Engineering a nanobody against a bacterial KTSC domain

A loop phenylalanine stands out on the surface of this bacterial KTSC domain-containing protein, beside a beta strand and a helical stretch that mixes hydrophobic and charged side chains. Our binder is a nanobody, numbered sequentially rather than by an antibody scheme. All structures and outcomes here come from computation, and no affinity has been measured.

Target sequence: MTLFKKIPVTFADKDYEIRVLYDDASIHVIAFLNNHPANGYRYQIKIPTEFDVERVLGTDVVEELVEMSKNDIIEKRWENLLKVMHENKQRK

Starting nanobody: QVQLQESGGGLVQAGGSLRLSCAASGSKISRYQVGWYRQAPGKQRELVAVIILKTPFYADSVKGRFTISRDNAKNTVYLQMDSLRPEDTAVYYCNAIDRPGDGDEYWGQGTQVTVSS

Folding the sequences together gives this model.
């Protein structure tokens, strides 16, 4: 995987970093906090073999994925998911 | 699990237009990366168009003539085909890839498009 972009996002006194990674077949957008994945949500786009991935990287698709990842951070979706998973394990 | 149903195929004269529909059920189409593929007799299936989030991408052979679009309220993806040529004759398939997962793929049954000279 090749790194395309890093986008810093500060929210609730935490410094997140959204990383956009790619290869010939896919684009991945992953949020990090303290150099660890900050959520269980990875956004993946599969690039058809007929297309050049660089063509997709030059469009609004990357910005749109980054905004989706920012919204996950602001809505605390990862933190809420971890709470649900922990509560389900505690029930057993 | 999404189920896909194509419609809108048929016979049309060269230079004519058709609009294909890919209606989704069982899941919201907005969750998926949706594309149109086609397969002519004796040829391998080839990509026609894909919509990635809000951005369309086209094969060079159809660029400027075909338009892919999504209507989330109708849970449907469209392929508007203008300036049709005999070489566009094929079975057209809708494909959906689940973005937030392992990329599971779903296919429709296909719809025939025949362009006469």

That phenylalanine is the target's F51, and it initially touches the binder's framework L47 and CDR2 F57. From the same CDR2 loop, I52 meets target I45, V56 and V61, while L53 lies against target E64, L65 and M68. In CDR1, Q33 hydrogen bonds to the backbone of target K46. Each variant alters the parent, meaning the best design so far, and is compared with it. Replacements always refer to the binder.

With Q33->Y + L53->Y, predicted binding is much weaker. No reliable docked arrangement emerges, so the fate of the bond to target K46 and of the leucine's helix contacts is unknown. The rings may be too bulky, but either could be responsible.

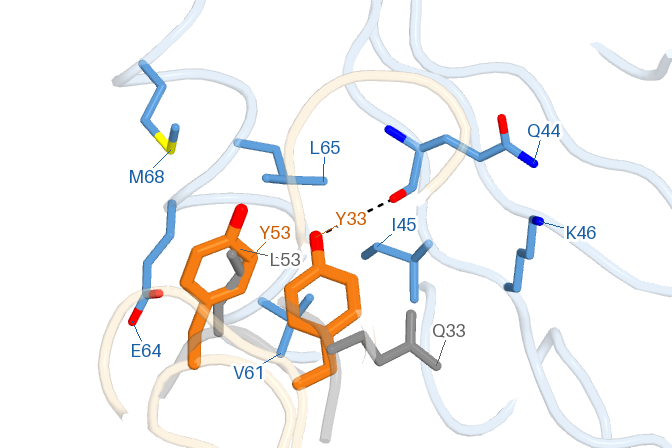
Q33->Y + L53->Y near target K46, E64, L65 and M68, with old side chains gray, new ones orange and target residues blue. These views use one predicted model apiece and draw its polar contacts as dashes; the description keeps to bonds found in a majority of the models.

K54->R in CDR2 leaves predicted binding essentially unchanged. Lysine rests against target E64 and bonds to it through the binder backbone, whereas arginine forms a salt bridge with it. Trading one polar interaction for another apparently gains little, and the parent stays.

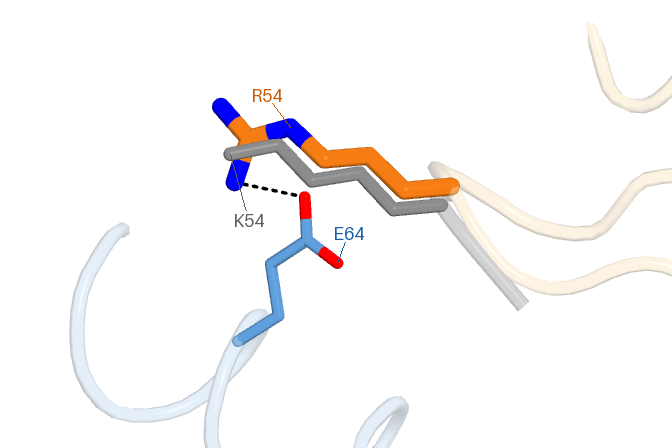
K54->R beside target E64.

L53->G + K54->S is predicted to strengthen binding, and it becomes the parent. Glycine gives up the leucine's packing, and serine hydrogen bonds to target D60 instead of E64. Binder L47 loses its backbone bond to target E50, but CDR3 engages: R99 pairs backbones with target Q44 and forms a salt bridge with E64, and P100 settles against target Y43. Smaller side chains may let the binder reseat, although their separate effects are unresolved.

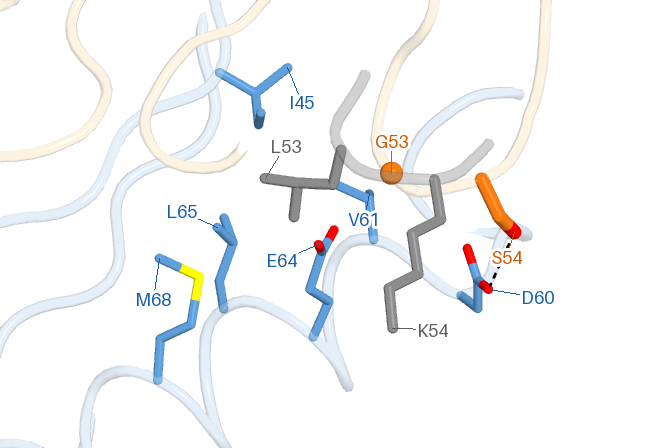
L53->G + K54->S among target D60, V61, E64, L65 and M68.

Predicted binding is much stronger with V50->L + R99->M, which is carried forward. In CDR2, the longer leucine packs against target P48, which valine only grazes. Methionine keeps the backbone pairing with target Q44 but gives up arginine's salt bridge and its contacts with I45 and M68. Binder S54 switches from target D60 to E64, and L47 regains its bond to target E50. Better filling near the proline is a plausible contribution, though neither replacement is tested alone.

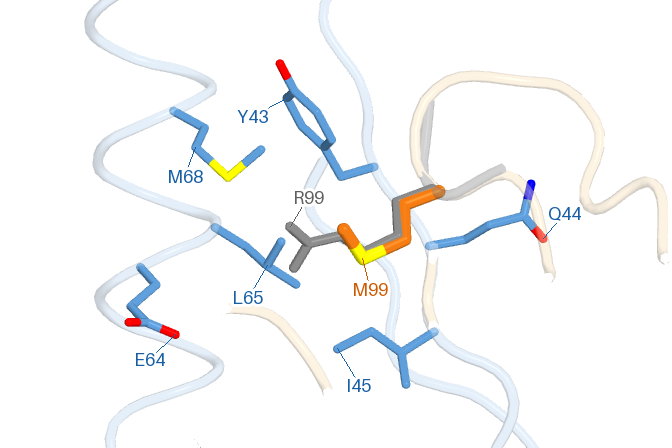
R99->M near target Q44, I45, E64 and M68.

D102->E in CDR3 is predicted to be harmless, with no real gain. Aspartate scarcely reaches target Q44, while the longer glutamate forms a salt bridge with target R42. Water may compete well for this ion pair. The parent is retained.

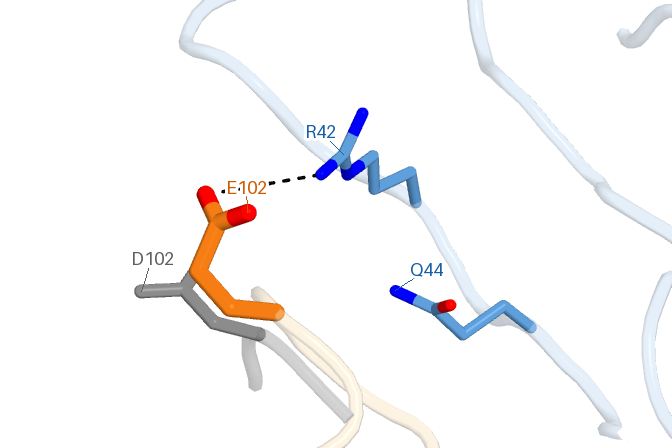
D102->E with target R42 and Q44.

F57->G + M99->F is predicted to weaken binding sharply. Glycine removes the ring that covers target F51, V56, T59 and V61. The new phenylalanine touches target Q44 and K46 without methionine's backbone pairing, and the binder docks differently. Two anchors disappear together, so the loss cannot be assigned to one.

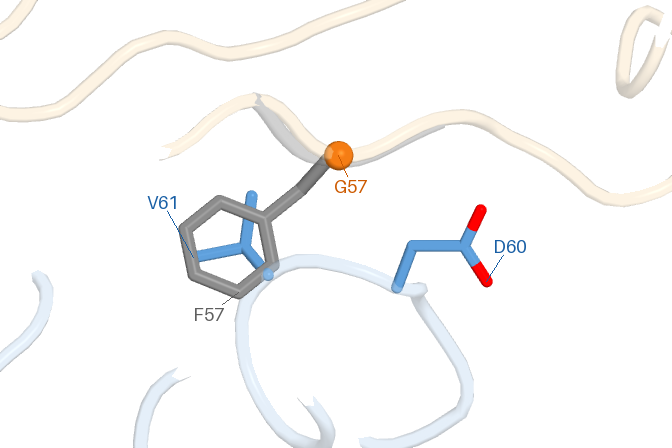
F57->G near target D60 and V61, with the old binder laid onto the new pose.

For S54->H + M99->L, predicted binding is weaker. Both positions keep their backbone bonds, to target E64 and Q44 respectively, but histidine lacks serine's side-chain bond to E64. That loss may matter, as may the branched shape of leucine.

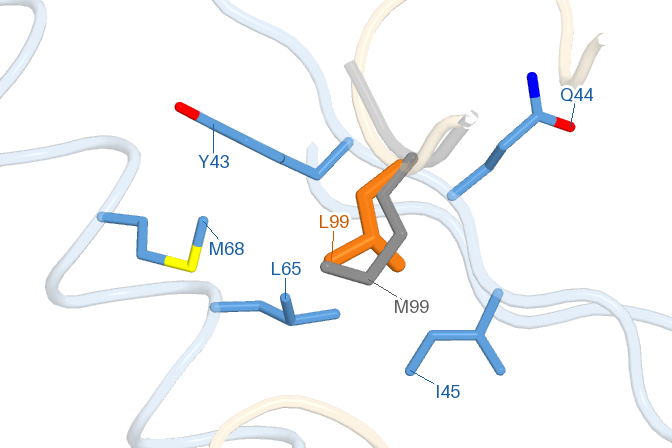
M99->L beside target Y43, Q44 and I45.

Q33->E is predicted to be very harmful. Glutamate is still modelled with a bond to the target K46 backbone and adds contact with I45. Elsewhere, binder G101 gains a backbone bond with target R42, while L47 loses its bond to target E50. These contacts do not readily explain so large a drop. A likely cost is burying a charge that, unlike glutamine's amide, normally cannot donate a hydrogen bond.

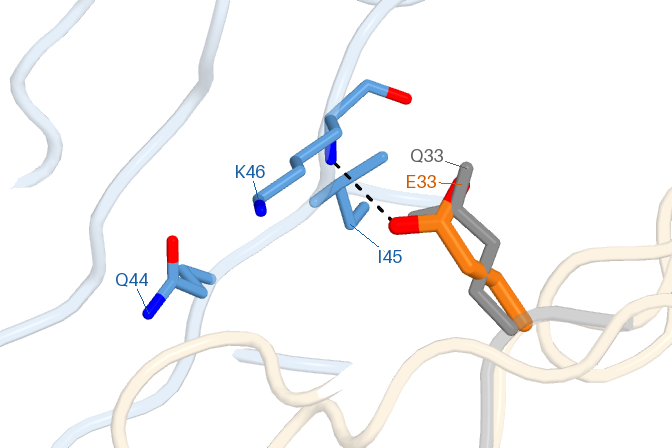
Q33->E beside target Q44, I45 and K46.

F57->W + D102->Y is predicted to weaken binding. Tryptophan keeps only target F51 of the phenylalanine's partners, and tyrosine, like aspartate, hardly meets target Q44. Binder G101 bonds to target R42, but backbone bonds to target E50 and E64 disappear, as does binder T55's contact with target T59. The larger ring seems to fit this patch less well, though tyrosine may contribute.

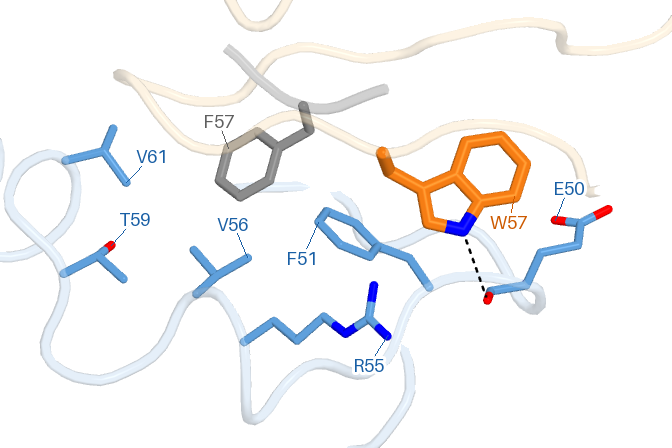
F57->W with target F51, V56, T59 and V61.

Predicted binding is also weaker with G103->E in CDR3. Glutamate lies against target Q44, which glycine only brushes, so the added contact does not explain the result. The loop may need glycine's flexibility, or may resist another negative charge among its acidic residues.

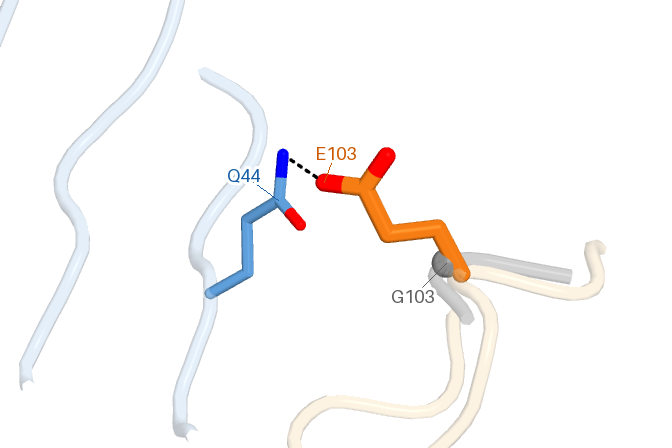
G103->E beside target Q44.

S54->N + G101->L is predicted to be harmful. Asparagine preserves serine's bonds to target E64. Leucine preserves glycine's backbone bond to target Q44 and additionally reaches G40 and W78. No lost contact accounts for the outcome, although replacing a glycine could strain CDR3.

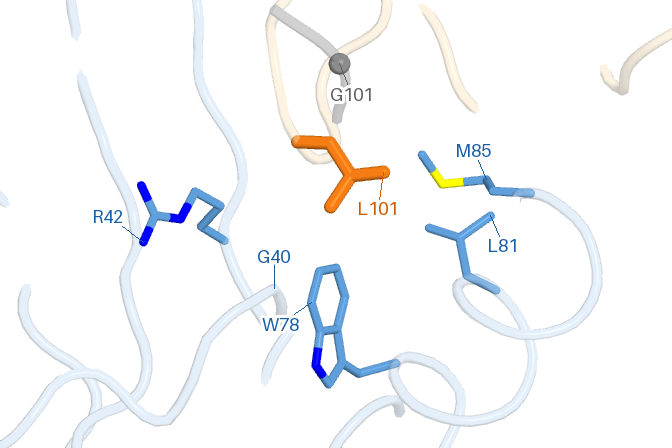
G101->L near target G40, R42 and W78.

G53->L is predicted to be helpful and gives the new parent. Where glycine only skims target E64, the restored leucine packs against E64, L65 and M68. Binder F57 gains contact with target R55, while S54 loses its backbone bond to target E64. Covering the helix's nonpolar surface probably outweighs that bond. The earlier gain on removing this leucine came with a second replacement and in another background, so it did not establish a preference for glycine.

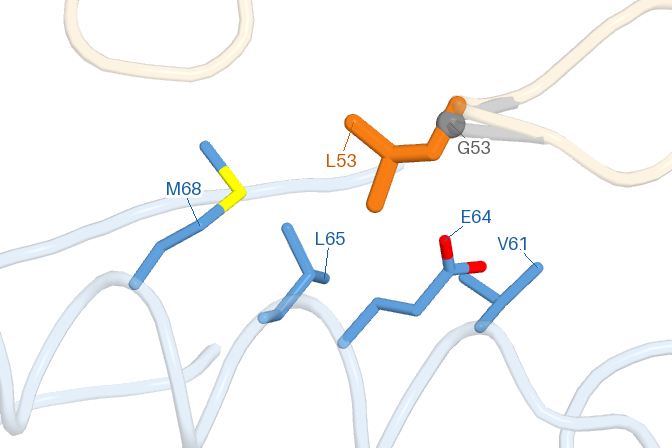
G53->L against target E64, L65 and M68.

With I52->E, predicted binding is far weaker. Isoleucine sits against target I45 and V61, whereas the glutamate variant has no dependable pose. A carboxylate between these hydrophobic residues would presumably shed water without finding a polar partner.

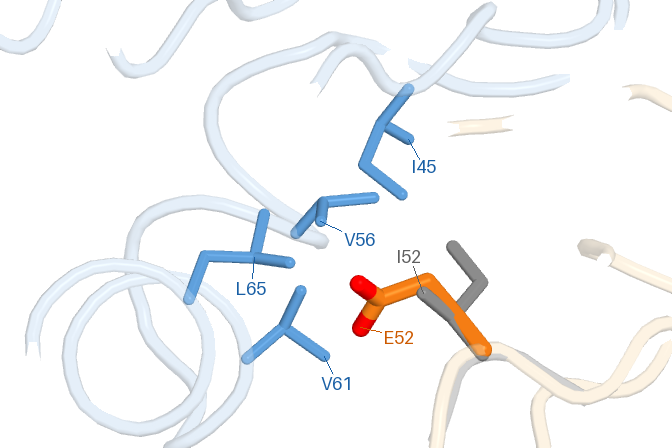
I52->E near target I45, V56, V61 and L65, with the variant laid onto the earlier design's pose.

L53->H + F57->Q is predicted to weaken binding greatly. Histidine loses target L65, and glutamine keeps F51 but loses R55, V56, T59 and V61. Binder T55 trades contact with target T59 for a hydrogen bond to E64, and the binder's D60 forms a salt bridge with target R55. These polar gains apparently cannot repay the lost packing.

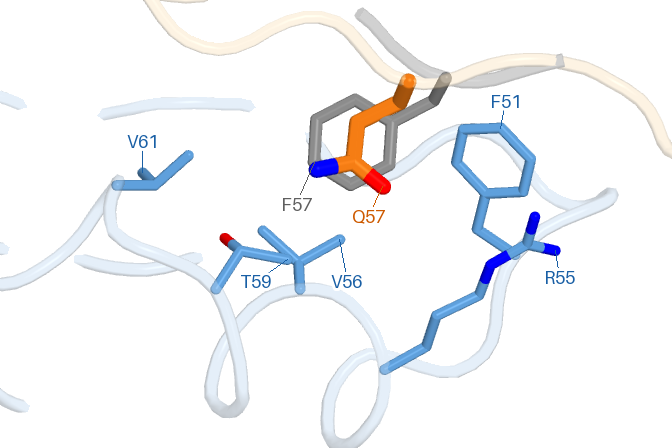
F57->Q with target F51, R55, V56, T59 and V61.

F57->S + M99->T likewise makes predicted binding much weaker. Serine retains only target F51 from the ring's broad footprint. Threonine keeps the backbone pairing with target Q44 and adds contact with Y43. The uncovered hydrophobic patch is the more evident explanation, but threonine's share is unknown.

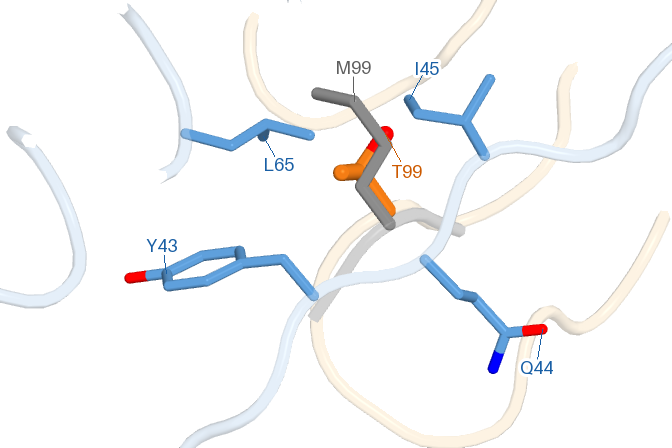
M99->T beside target Y43, Q44 and I45.

L53->H alone is predicted to be harmful. Histidine touches target E64 and M68 but misses L65, and binder F57 loses contact with target R55. A flat, polar ring probably fits this helix less well than leucine does. The drop is smaller than with L53->H + F57->Q, suggesting that the glutamine carries a cost of its own.

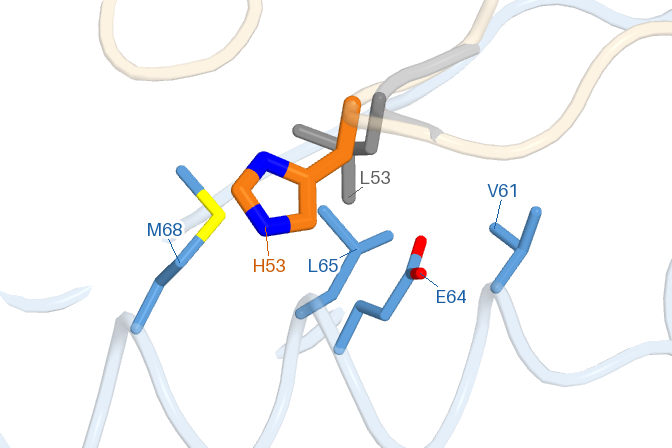
L53->H against target E64, L65 and M68.

Predicted binding is far weaker for I52->W + G103->V. Tryptophan extends beyond target I45 and V61 to I47, P48, F51 and V56. Valine touches target Q44 and K46 but loses glycine's backbone bond to K46. Binder S54 regains its backbone bond to target E64, yet L47 and Y58 lose theirs to target E50 and R55, and F57 leaves target V61. The added bulk may displace neighbours that already fit well.

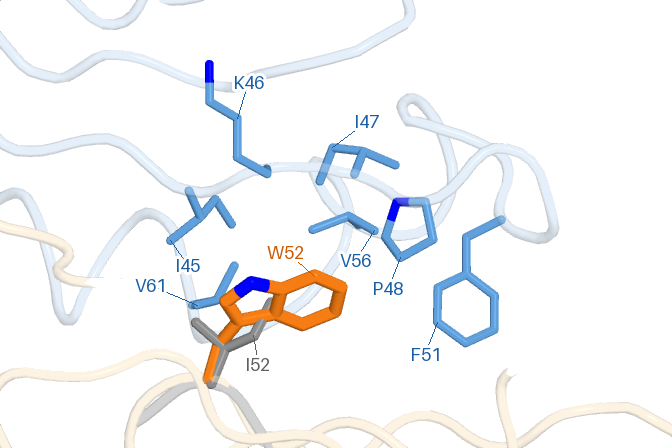
I52->W among target I45, I47, P48, F51, V56 and V61.

Q33->N + P100->Q is predicted to weaken binding. Asparagine, one carbon shorter than glutamine, no longer bonds to the target K46 backbone. At position 100, glutamine keeps proline's contact with target Y43. Insufficient reach at 33 or lost rigidity in CDR3 could each contribute.

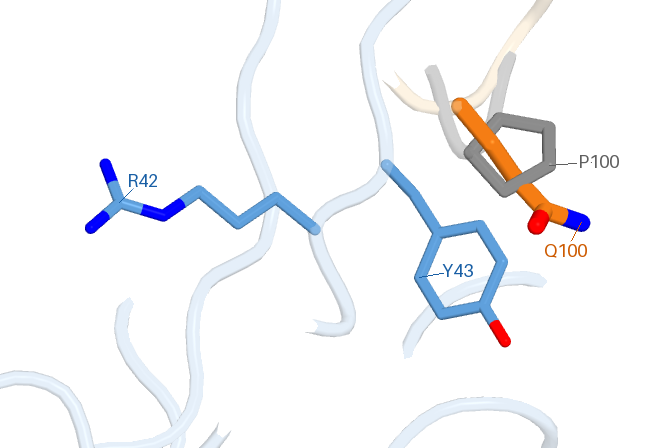
P100->Q near target R42 and Y43.

With D98->N + M99->S in CDR3, predicted binding is weaker. Asparagine loses aspartate's marginal contact with target Q44, while serine keeps the backbone pairing and adds a bond to the Q44 backbone. Binder R31 also gains interactions with target Y43, M68 and D72. The contacts leave this decline unexplained.

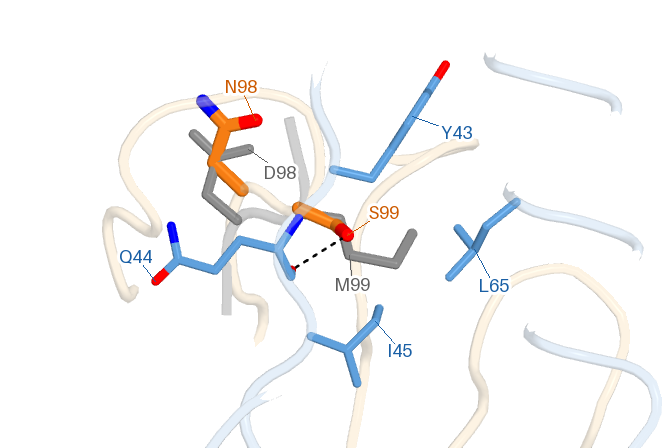
D98->N + M99->S near target Y43, Q44, I45 and L65.

The best design overall is therefore the parent obtained with G53->L. It differs from the start by V50->L + K54->S + R99->M, has a confidently modelled interface, and is predicted to bind much more strongly.

Final nanobody: QVQLQESGGGLVQAGGSLRLSCAASGSKISRYQVGWYRQAPGKQRELVALIILSTPFYADSVKGRFTISRDNAKNTVYLQMDSLRPEDTAVYYCNAIDMPGDGDEYWGQGTQVTVSS

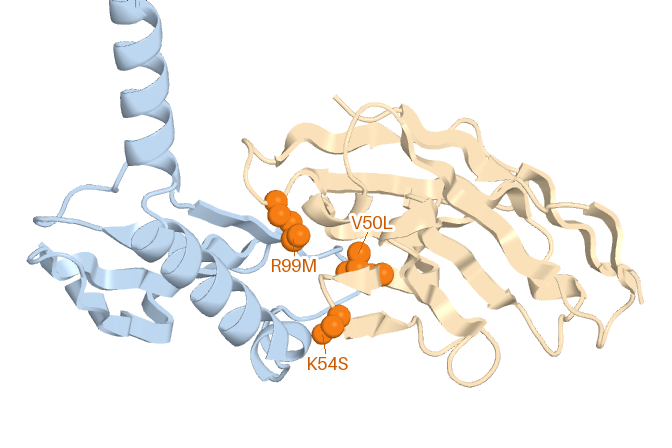
The whole final complex, with the target pale blue, the binder pale orange and side chains that differ from the start as orange spheres.

Against this target, the predictions favor closely fitted hydrophobic side chains in and around CDR2. Binder L47 and L50 cover target P48 and F51, I52 meets I45 and V61, and L53 covers the helix at E64, L65 and M68. Binder F57 spans the patch from target F51 to V61, with T55 alongside, and every variant replacing that ring fares worse.

Around this core, they favor neutral hydrogen bonding: glutamine at 33 for the target K46 backbone and serine at 54 for target E64. CDR3 does best with methionine at 99, proline at 100 and glycines at 101 and 103, lying along target Y43 to K46 and bonding through its backbone, although most evidence there comes from paired replacements.

The predictions argue against negative charge at 33, 52 or 103, histidine at 53, and oversized rings in the core. Extra contacts and salt bridges alone bring no dependable predicted gain, so the existing packing and backbone bonds are the features to preserve.